# Designing a minibinder against a PIN domain protein

The target was a PIN domain-containing protein from Streptomycetaceae.

Target sequence: MGPTCYVLDCEAFSRTVLGDRVMLARLKDAHRSGIRVVTSSMTLIEAYHGRVKRAAWAWAMSRVVVEPVSREVAEAAVALLQDTGPHGHKYAIDAALAVIASRQRGGVVLFTSDEDDMGKLCGPGVRVVPL

Starting binder sequence: NPAPPTPAEKARFDSLVRRLRAVKRELKRLGRPDARLDAAAYALMDQLFFLWLDTDFPAPANDRIARTLRD

Modelled complex:
Amino acid sequence: MGPTCYVLDCEAFSRTVLGDRVMLARLKDAHRSGIRVVTSSMTLIEAYHGRVKRAAWAWAMSRVVVEPVSREVAEAAVALLQDTGPHGHKYAIDAALAVIASRQRGGVVLFTSDEDDMGKLCGPGVRVVPL
Amino acid sequence: NPAPPTPAEKARFDSLVRRLRAVKRELKRLGRPDARLDAAAYALMDQLFFLWLDTDFPAPANDRIARTLRD
């Protein structure tokens, strides 16, 4: 059937904060269709900067579920990076997000500006879609 | 750059804040999910956000909208 979860990487979340109309349409579709919208706690740290408008940040936060990067998720991300070859410091946040995405139940769609890297990190249960 | 709010846009901003707060108070009073009120809150949050996004409201309004959207 259709997807049950949307996962946002840092660029997708940042565009949401900026009011990007394509991302806003995707979030509206998710709400109408009962699709959960998820990101990782590390996405927030990566996306935040001093010029972010607080109202836009609060709005974006109201649209997503923020999943923690627990020790267990971090250990799984380390294993994932060892298996895919790239080294952890550069892809650490992407790997944690890929772990979180692969653990969502049902049909998972991950929105990213880097579909090659996310495609390598995500398993077959996650459909990687470009922004 | 977006323009400062017109009197109509300011009135609409105030109305949206009041309505959103009223819906949130009702949801709290019910103590359980309610599909109609949840949908109303969701729609009001979007209308408030898009009005703010398209208009250059002064800093105190920015804080007010941030708090209203958060809770």

Nothing was measured in the laboratory: every structure and every effect on binding described here is a computational prediction.

## The binder's second and third helices

Round 1 combined Y42E/W52Q/L53H/L69V, and predicted affinity fell relative to the starting design, which remained the parent. In that parent, binder Y42 rested against target H31 and R63, binder W52 against target K53, A55 and A56, and binder L69 against target A58 and W59. The variant could not be placed reliably on the target. Losing so much nonpolar surface may explain this, though no single edit can be blamed.

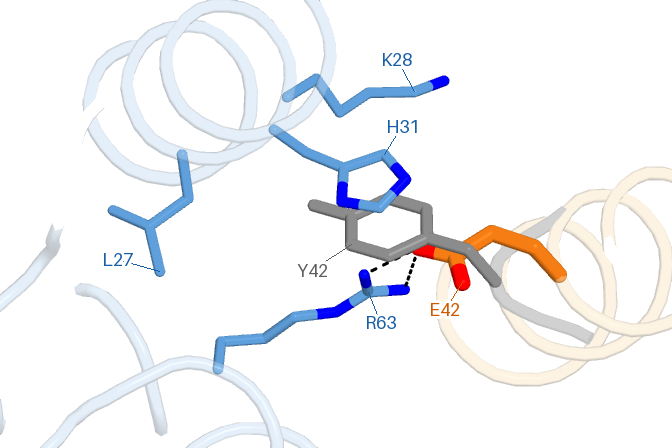
Y42E beside target L27, K28, H31 and R63, with the old side chain gray, the new one orange and target residues blue. The close-ups each come from a single predicted structure, whose polar contacts are dashed; the text goes by what most predictions agree on, which may be fewer bonds.

In round 2, F49G was predicted to destabilize the complex. The ring of F49, on the binder's second helix, had lain against target A56 and W59, and without it no dependable binding mode emerged. Glycine probably left this hydrophobic patch uncovered.

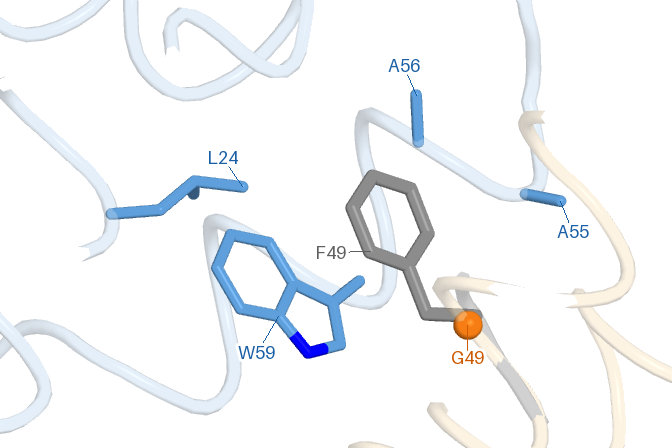
F49G overlaid on the parent's pose, with target L24, A55, A56 and W59.

Round 3 tried Y42N/M45G/L53R/A66K, which lowered predicted affinity and left the binder's position uncertain. The edits removed the ring that met target H31 and R63, and added positive charges near target R21 and R54. Repulsion from those arginines was plausible, but the individual effects could not be separated.

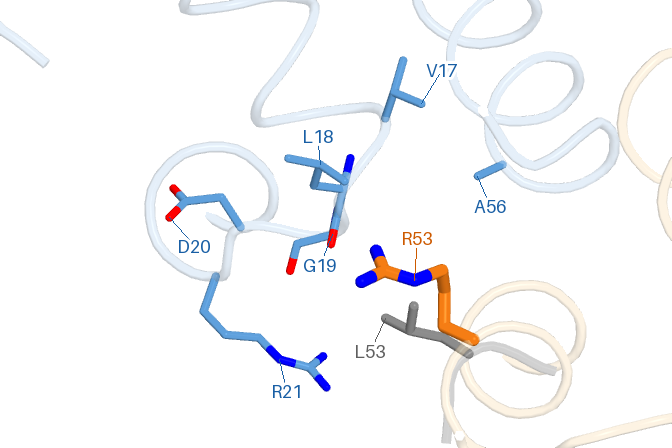
L53R on the parent's pose, near target V17 through R21 and A56.

L53F stood alone in round 4, and predicted affinity fell. Binder L53 had only grazed target L18, G19 and R21, yet the variant had no convincing fit. Such light contacts did not explain the loss, although a rigid ring may have been harder to accommodate than leucine.

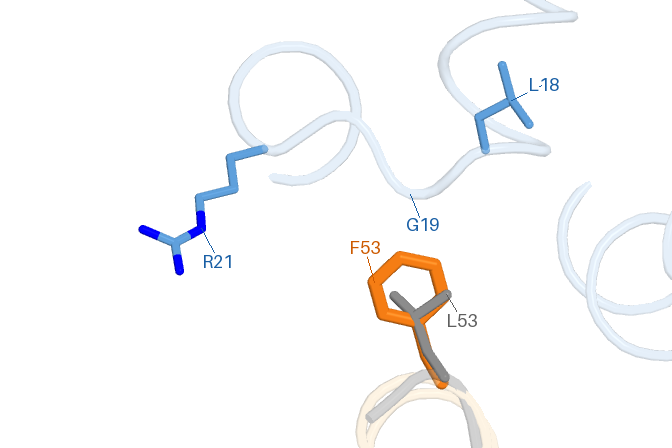
L53F next to target L18, G19 and R21.

Round 5 made A66L on the binder's third helix, and predicted affinity rose. Leucine lay against target R54 and A55, as alanine had, and may have covered them more fully. The binder also shifted: its F50 left target R21, its W52 left target A56, and its D63 lost a salt bridge to target R54. Despite those losses, the A66L variant became the parent.

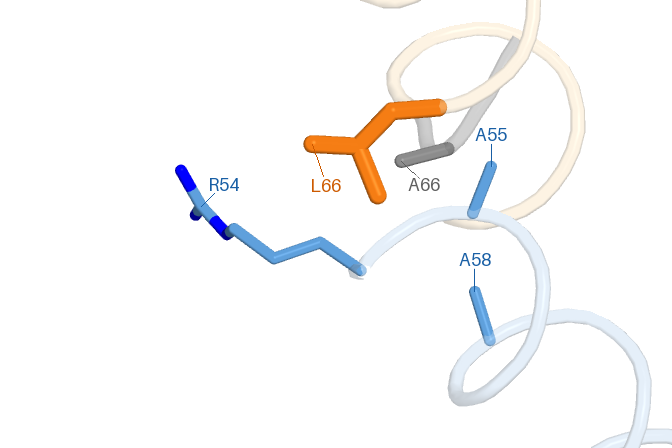
A66L with target R54, A55 and A58.

## Around target W59 and R63

With F49V in round 6, predicted affinity fell sharply. The parent's phenylalanine covered target A56 and W59, whereas the valine variant found no reliable placement. Valine is hydrophobic but short and less suited to a helix. Taken with F49G, this suggested that the site needed the reach and flat face of a ring.

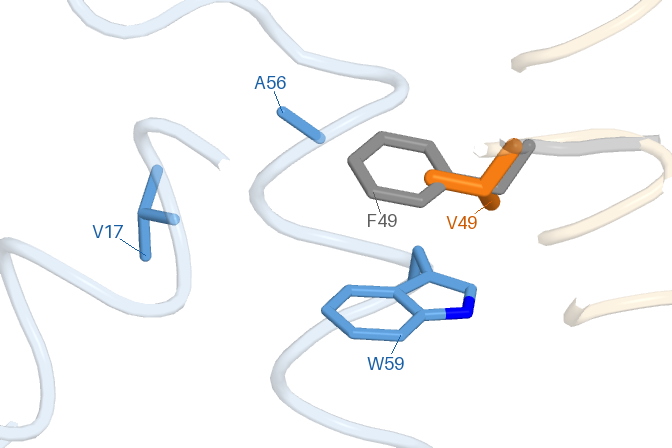
F49V superimposed on the parent's pose, with target V17, A56 and W59.

Y42S, in round 7, was predicted to destabilize the complex. The binder shifted, and serine formed hydrogen bonds to target H31 and R63 while keeping the backbone bond to R63. It still touched H31, but tyrosine's packing against R63 was gone. The new polar contacts apparently did not repay the loss of the ring.

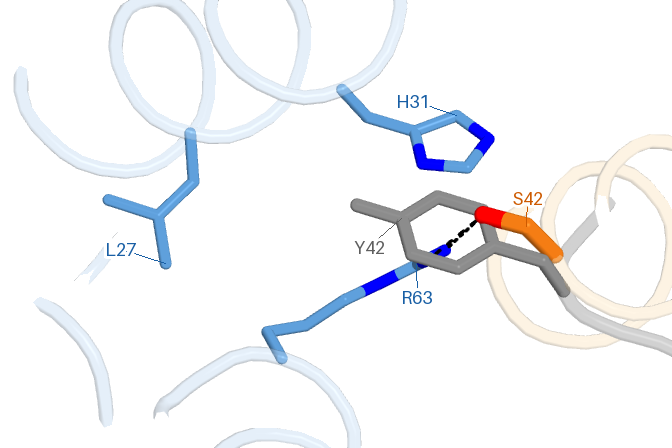
Y42S among target L27, H31 and R63.

Round 8 introduced D46R, and predicted affinity dropped steeply. Binder D46 had made a salt bridge with target R63 and a hydrogen bond with target W59. Arginine reversed the charge and could not accept that hydrogen bond, which probably explains why no credible complex was modelled.

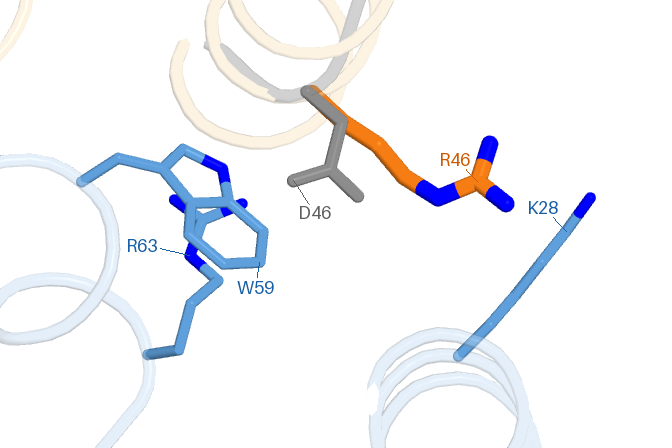
D46R on the parent's pose, facing target K28, W59 and R63.

In round 9, M45G was predicted to stabilize the complex greatly. Methionine had only skimmed target W59, S62 and R63, and glycine also made little contact. The binder resettled, however, so that its Y42 gained a hydrogen bond to the backbone of target L27 and its F50 regained target R21. Removing bulk may have let these neighbours seat better.

The same edit had been part of the losing set in round 3, a reminder that a group's result says little about each member. The parent now carried M45G/A66L.

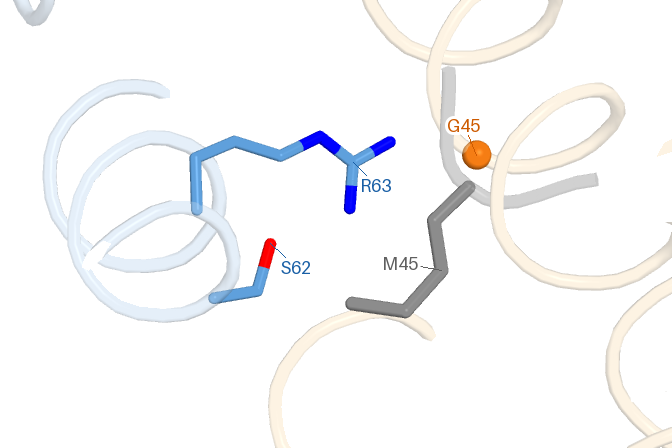
M45G beside target S62 and R63.

Round 10 tested D46G, which caused a large fall in predicted affinity and gave no trustworthy arrangement of the two proteins. Glycine could replace neither the salt bridge to target R63 nor the hydrogen bond to target W59. Since it added no repelling charge, the result suggested that the aspartate's own contacts mattered, though a looser helix may have contributed.

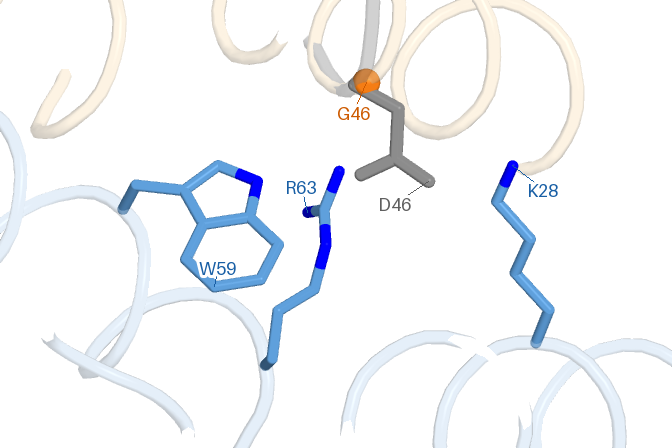
D46G overlaid on the parent's pose, with target K28, W59 and R63.

## Near target R21, R54 and A55

F49K/F50Y/L53Q/L66F made up round 11 and was predicted to destabilize the complex severely. In the parent, binder F49 lay on target A56 and W59, and binder F50 on target R21, L24 and W59. The variant's placement was unresolved. A charged lysine on the hydrophobic patch was a likely liability, given the other results at position 49, but the accompanying edits could also have hurt.

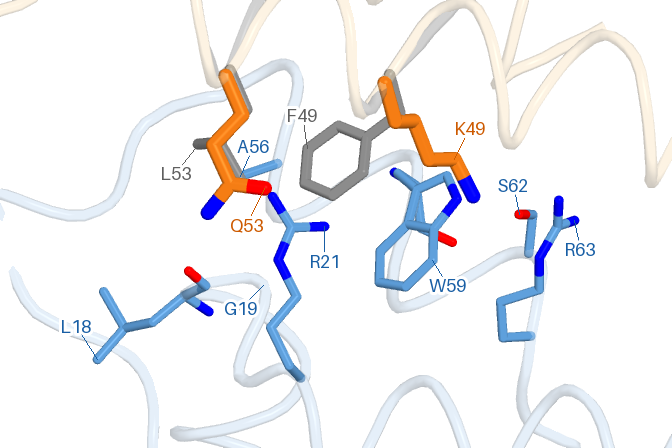
F49K/L53Q on the parent's pose, with target residues including G19, R21, A56 and W59.

Round 12 brought D54L, and predicted affinity fell a long way. Binder D54 had formed a salt bridge with target R21, which leucine could not make, and the model no longer positioned the binder with confidence. This site appeared to favor a negative charge over added hydrophobic surface.

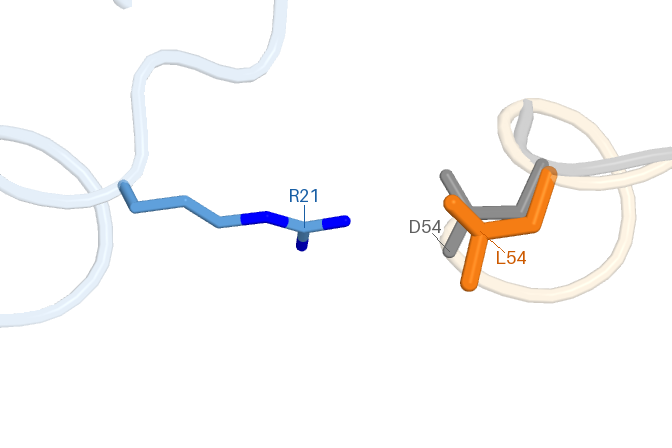
D54L superimposed on the parent's pose, opposite target R21.

L66A restored the starting residue in round 13 and lowered predicted affinity. Alanine kept contact with target R54 but not A55, and binder F50 lost target R21. Meanwhile binder N62 gained hydrogen bonds to the backbone of target R54 and A55, and binder R70 no longer sat near the like charge of target R54. Those changes seemingly did not offset the lost packing, and the parent kept leucine.

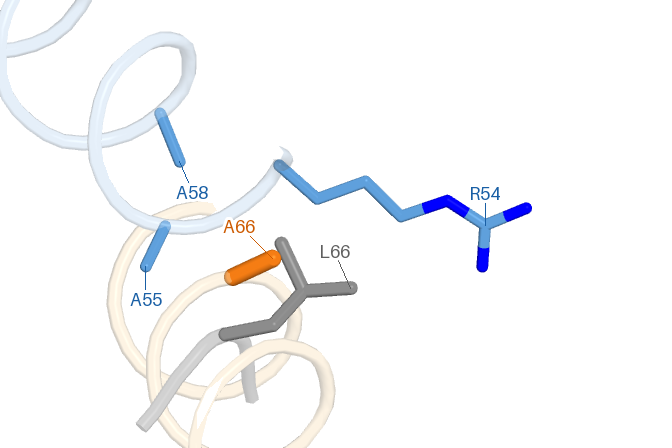
L66A alongside target R54, A55 and A58.

In round 14, I65V was predicted to destabilize the complex markedly. Valine is just one carbon smaller than isoleucine, and both rested on target A55. The contacts did not account for so large an effect.

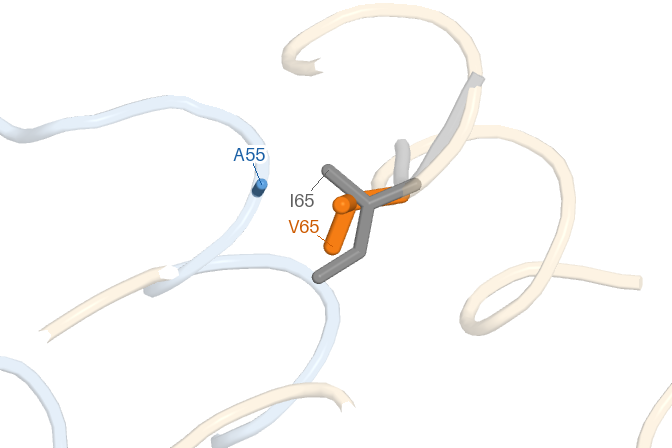
I65V against target A55.

Round 15 made D54E, and predicted affinity fell heavily, even though glutamate retained the salt bridge to target R21. The contacts again offered no explanation. Read alongside D54L, the result suggested that aspartate's short length mattered as well as its charge.

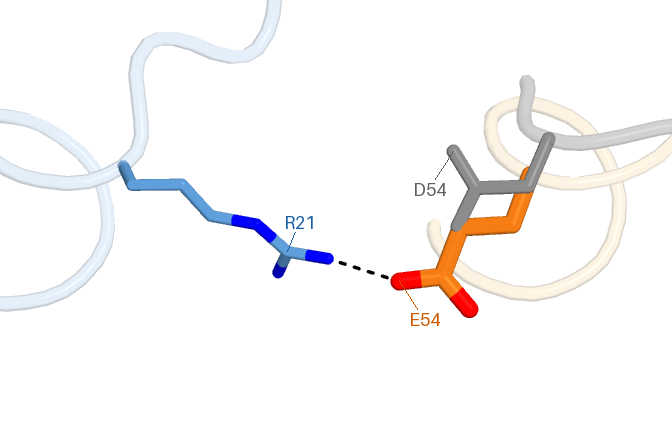
D54E with target R21.

## Across both contact helices

D46I/F50L/L53S/L69F, in round 16, sent predicted affinity far below the parent's, with no well-defined complex. The set removed the aspartate that engaged target W59 and R63, took away the ring lying on target R21, L24 and W59, and enlarged binder L69 beside that same tryptophan. Earlier rounds made D46I a suspect, but its share of the loss was unknown.

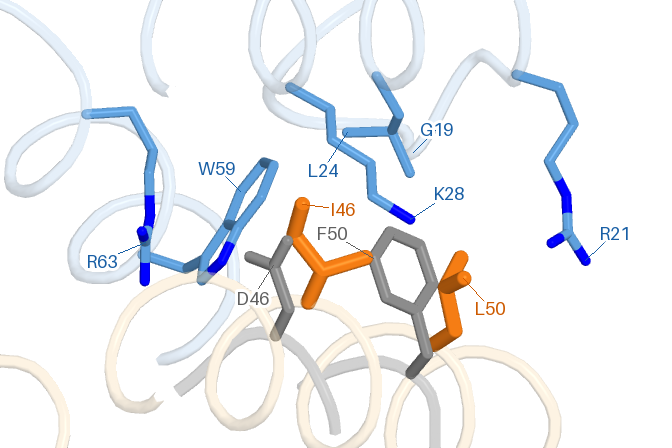
D46I/F50L near target G19, R21, L24, K28, W59 and R63.

Round 17 combined P5A/Y42R/G45S/W52Y and was predicted to destabilize the complex strongly, leaving the binding mode uncertain. Binder P5 had made no lasting target contact. Y42R put a positive charge beside target R63, G45S restored a side chain where removing one had helped, and W52Y shrank the ring on target K53 and A55. Any of these might have contributed, and the parent stayed M45G/A66L.

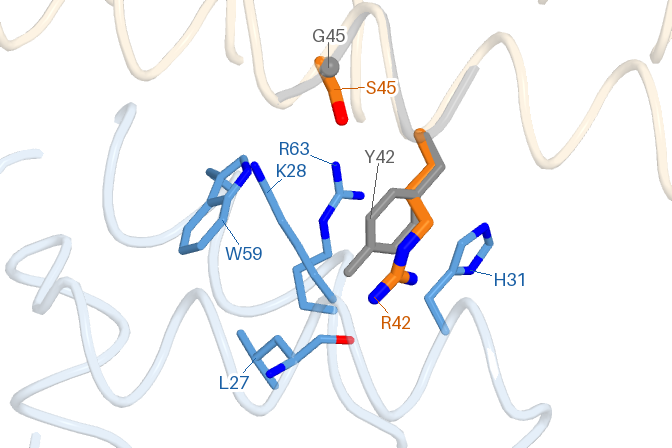
Y42R/G45S on the parent's pose, with target L27, K28, H31, W59 and R63.

Round 18 applied A43E/I65V/L66A/R70T, and predicted affinity rose, so all four edits were kept. Binder R70 had been close to the positive target R54, whereas threonine rested on target A58. Binder A43 had lacked a steady partner, while E43 brushed target K28, which also gained a salt bridge from binder D46. Binder V65 stayed on target A55, binder A66 touched only target R54, and binder N62 again bonded to the backbone of target R54 and A55.

I65V and L66A had each lowered predicted affinity when made alone in this same parent. A better charge match from A43E and R70T may have outweighed them, or the edits may have worked differently together; the gain belonged to the combination.

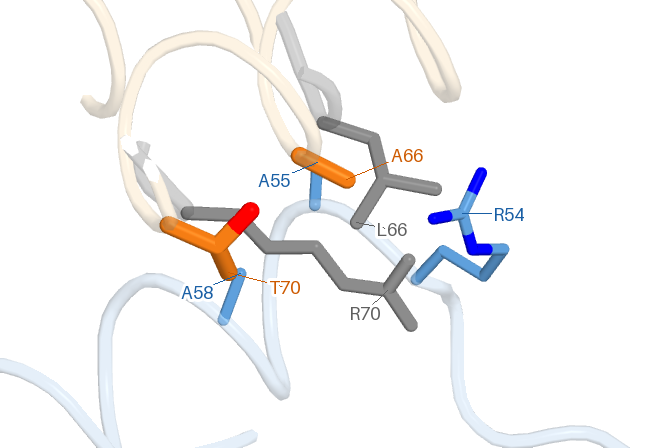
L66A/R70T beside target R54, A55 and A58.

## The whole interface

The best design came from round 18 and differed from the start by A43E/M45G/I65V/R70T. Its predicted affinity was far higher than the starting design's, and its interface was modelled with confidence.

Final binder sequence: NPAPPTPAEKARFDSLVRRLRAVKRELKRLGRPDARLDAAAYELGDQLFFLWLDTDFPAPANDRVARTLTD

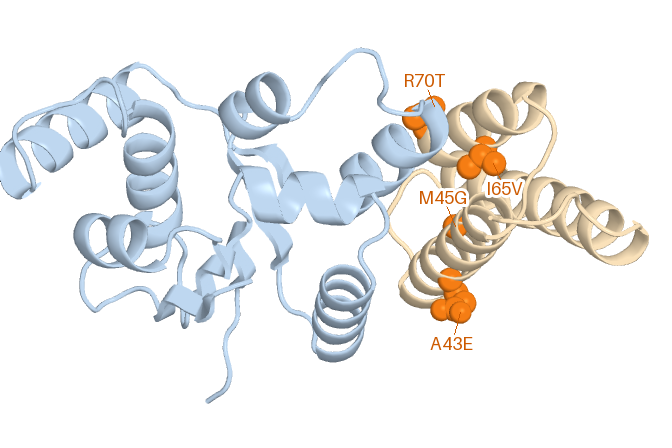
The final complex, with the target pale blue, the binder pale orange and side chains that differ from the start as orange spheres.

The predictions favor a binder that surrounds target W59 with hydrophobic side chains: F49, F50 and L69, with the clearest evidence for a ring at 49. Further aromatics flank this core, with binder Y42 on target H31 and R63 and binder W52 on target K53 and A55. Acids answer the target's positive charges: binder D46 pairs with target K28 and R63, binder D54 with target R21, and binder D63 with target R54.

Glycine is favored over methionine at binder position 45, probably to make room. On the third helix, binder N62 bonds to the target backbone, while the compact V65, A66 and T70 meet target A55, R54 and A58. Valine and alanine were favored there only together with E43 and T70; otherwise isoleucine and leucine did better.

The predictions argue against shrinking binder Y42 or F49, removing the acid at 46, putting phenylalanine at 53, or replacing D54, even with glutamate. They also suggest keeping positive side chains away from the target's arginines.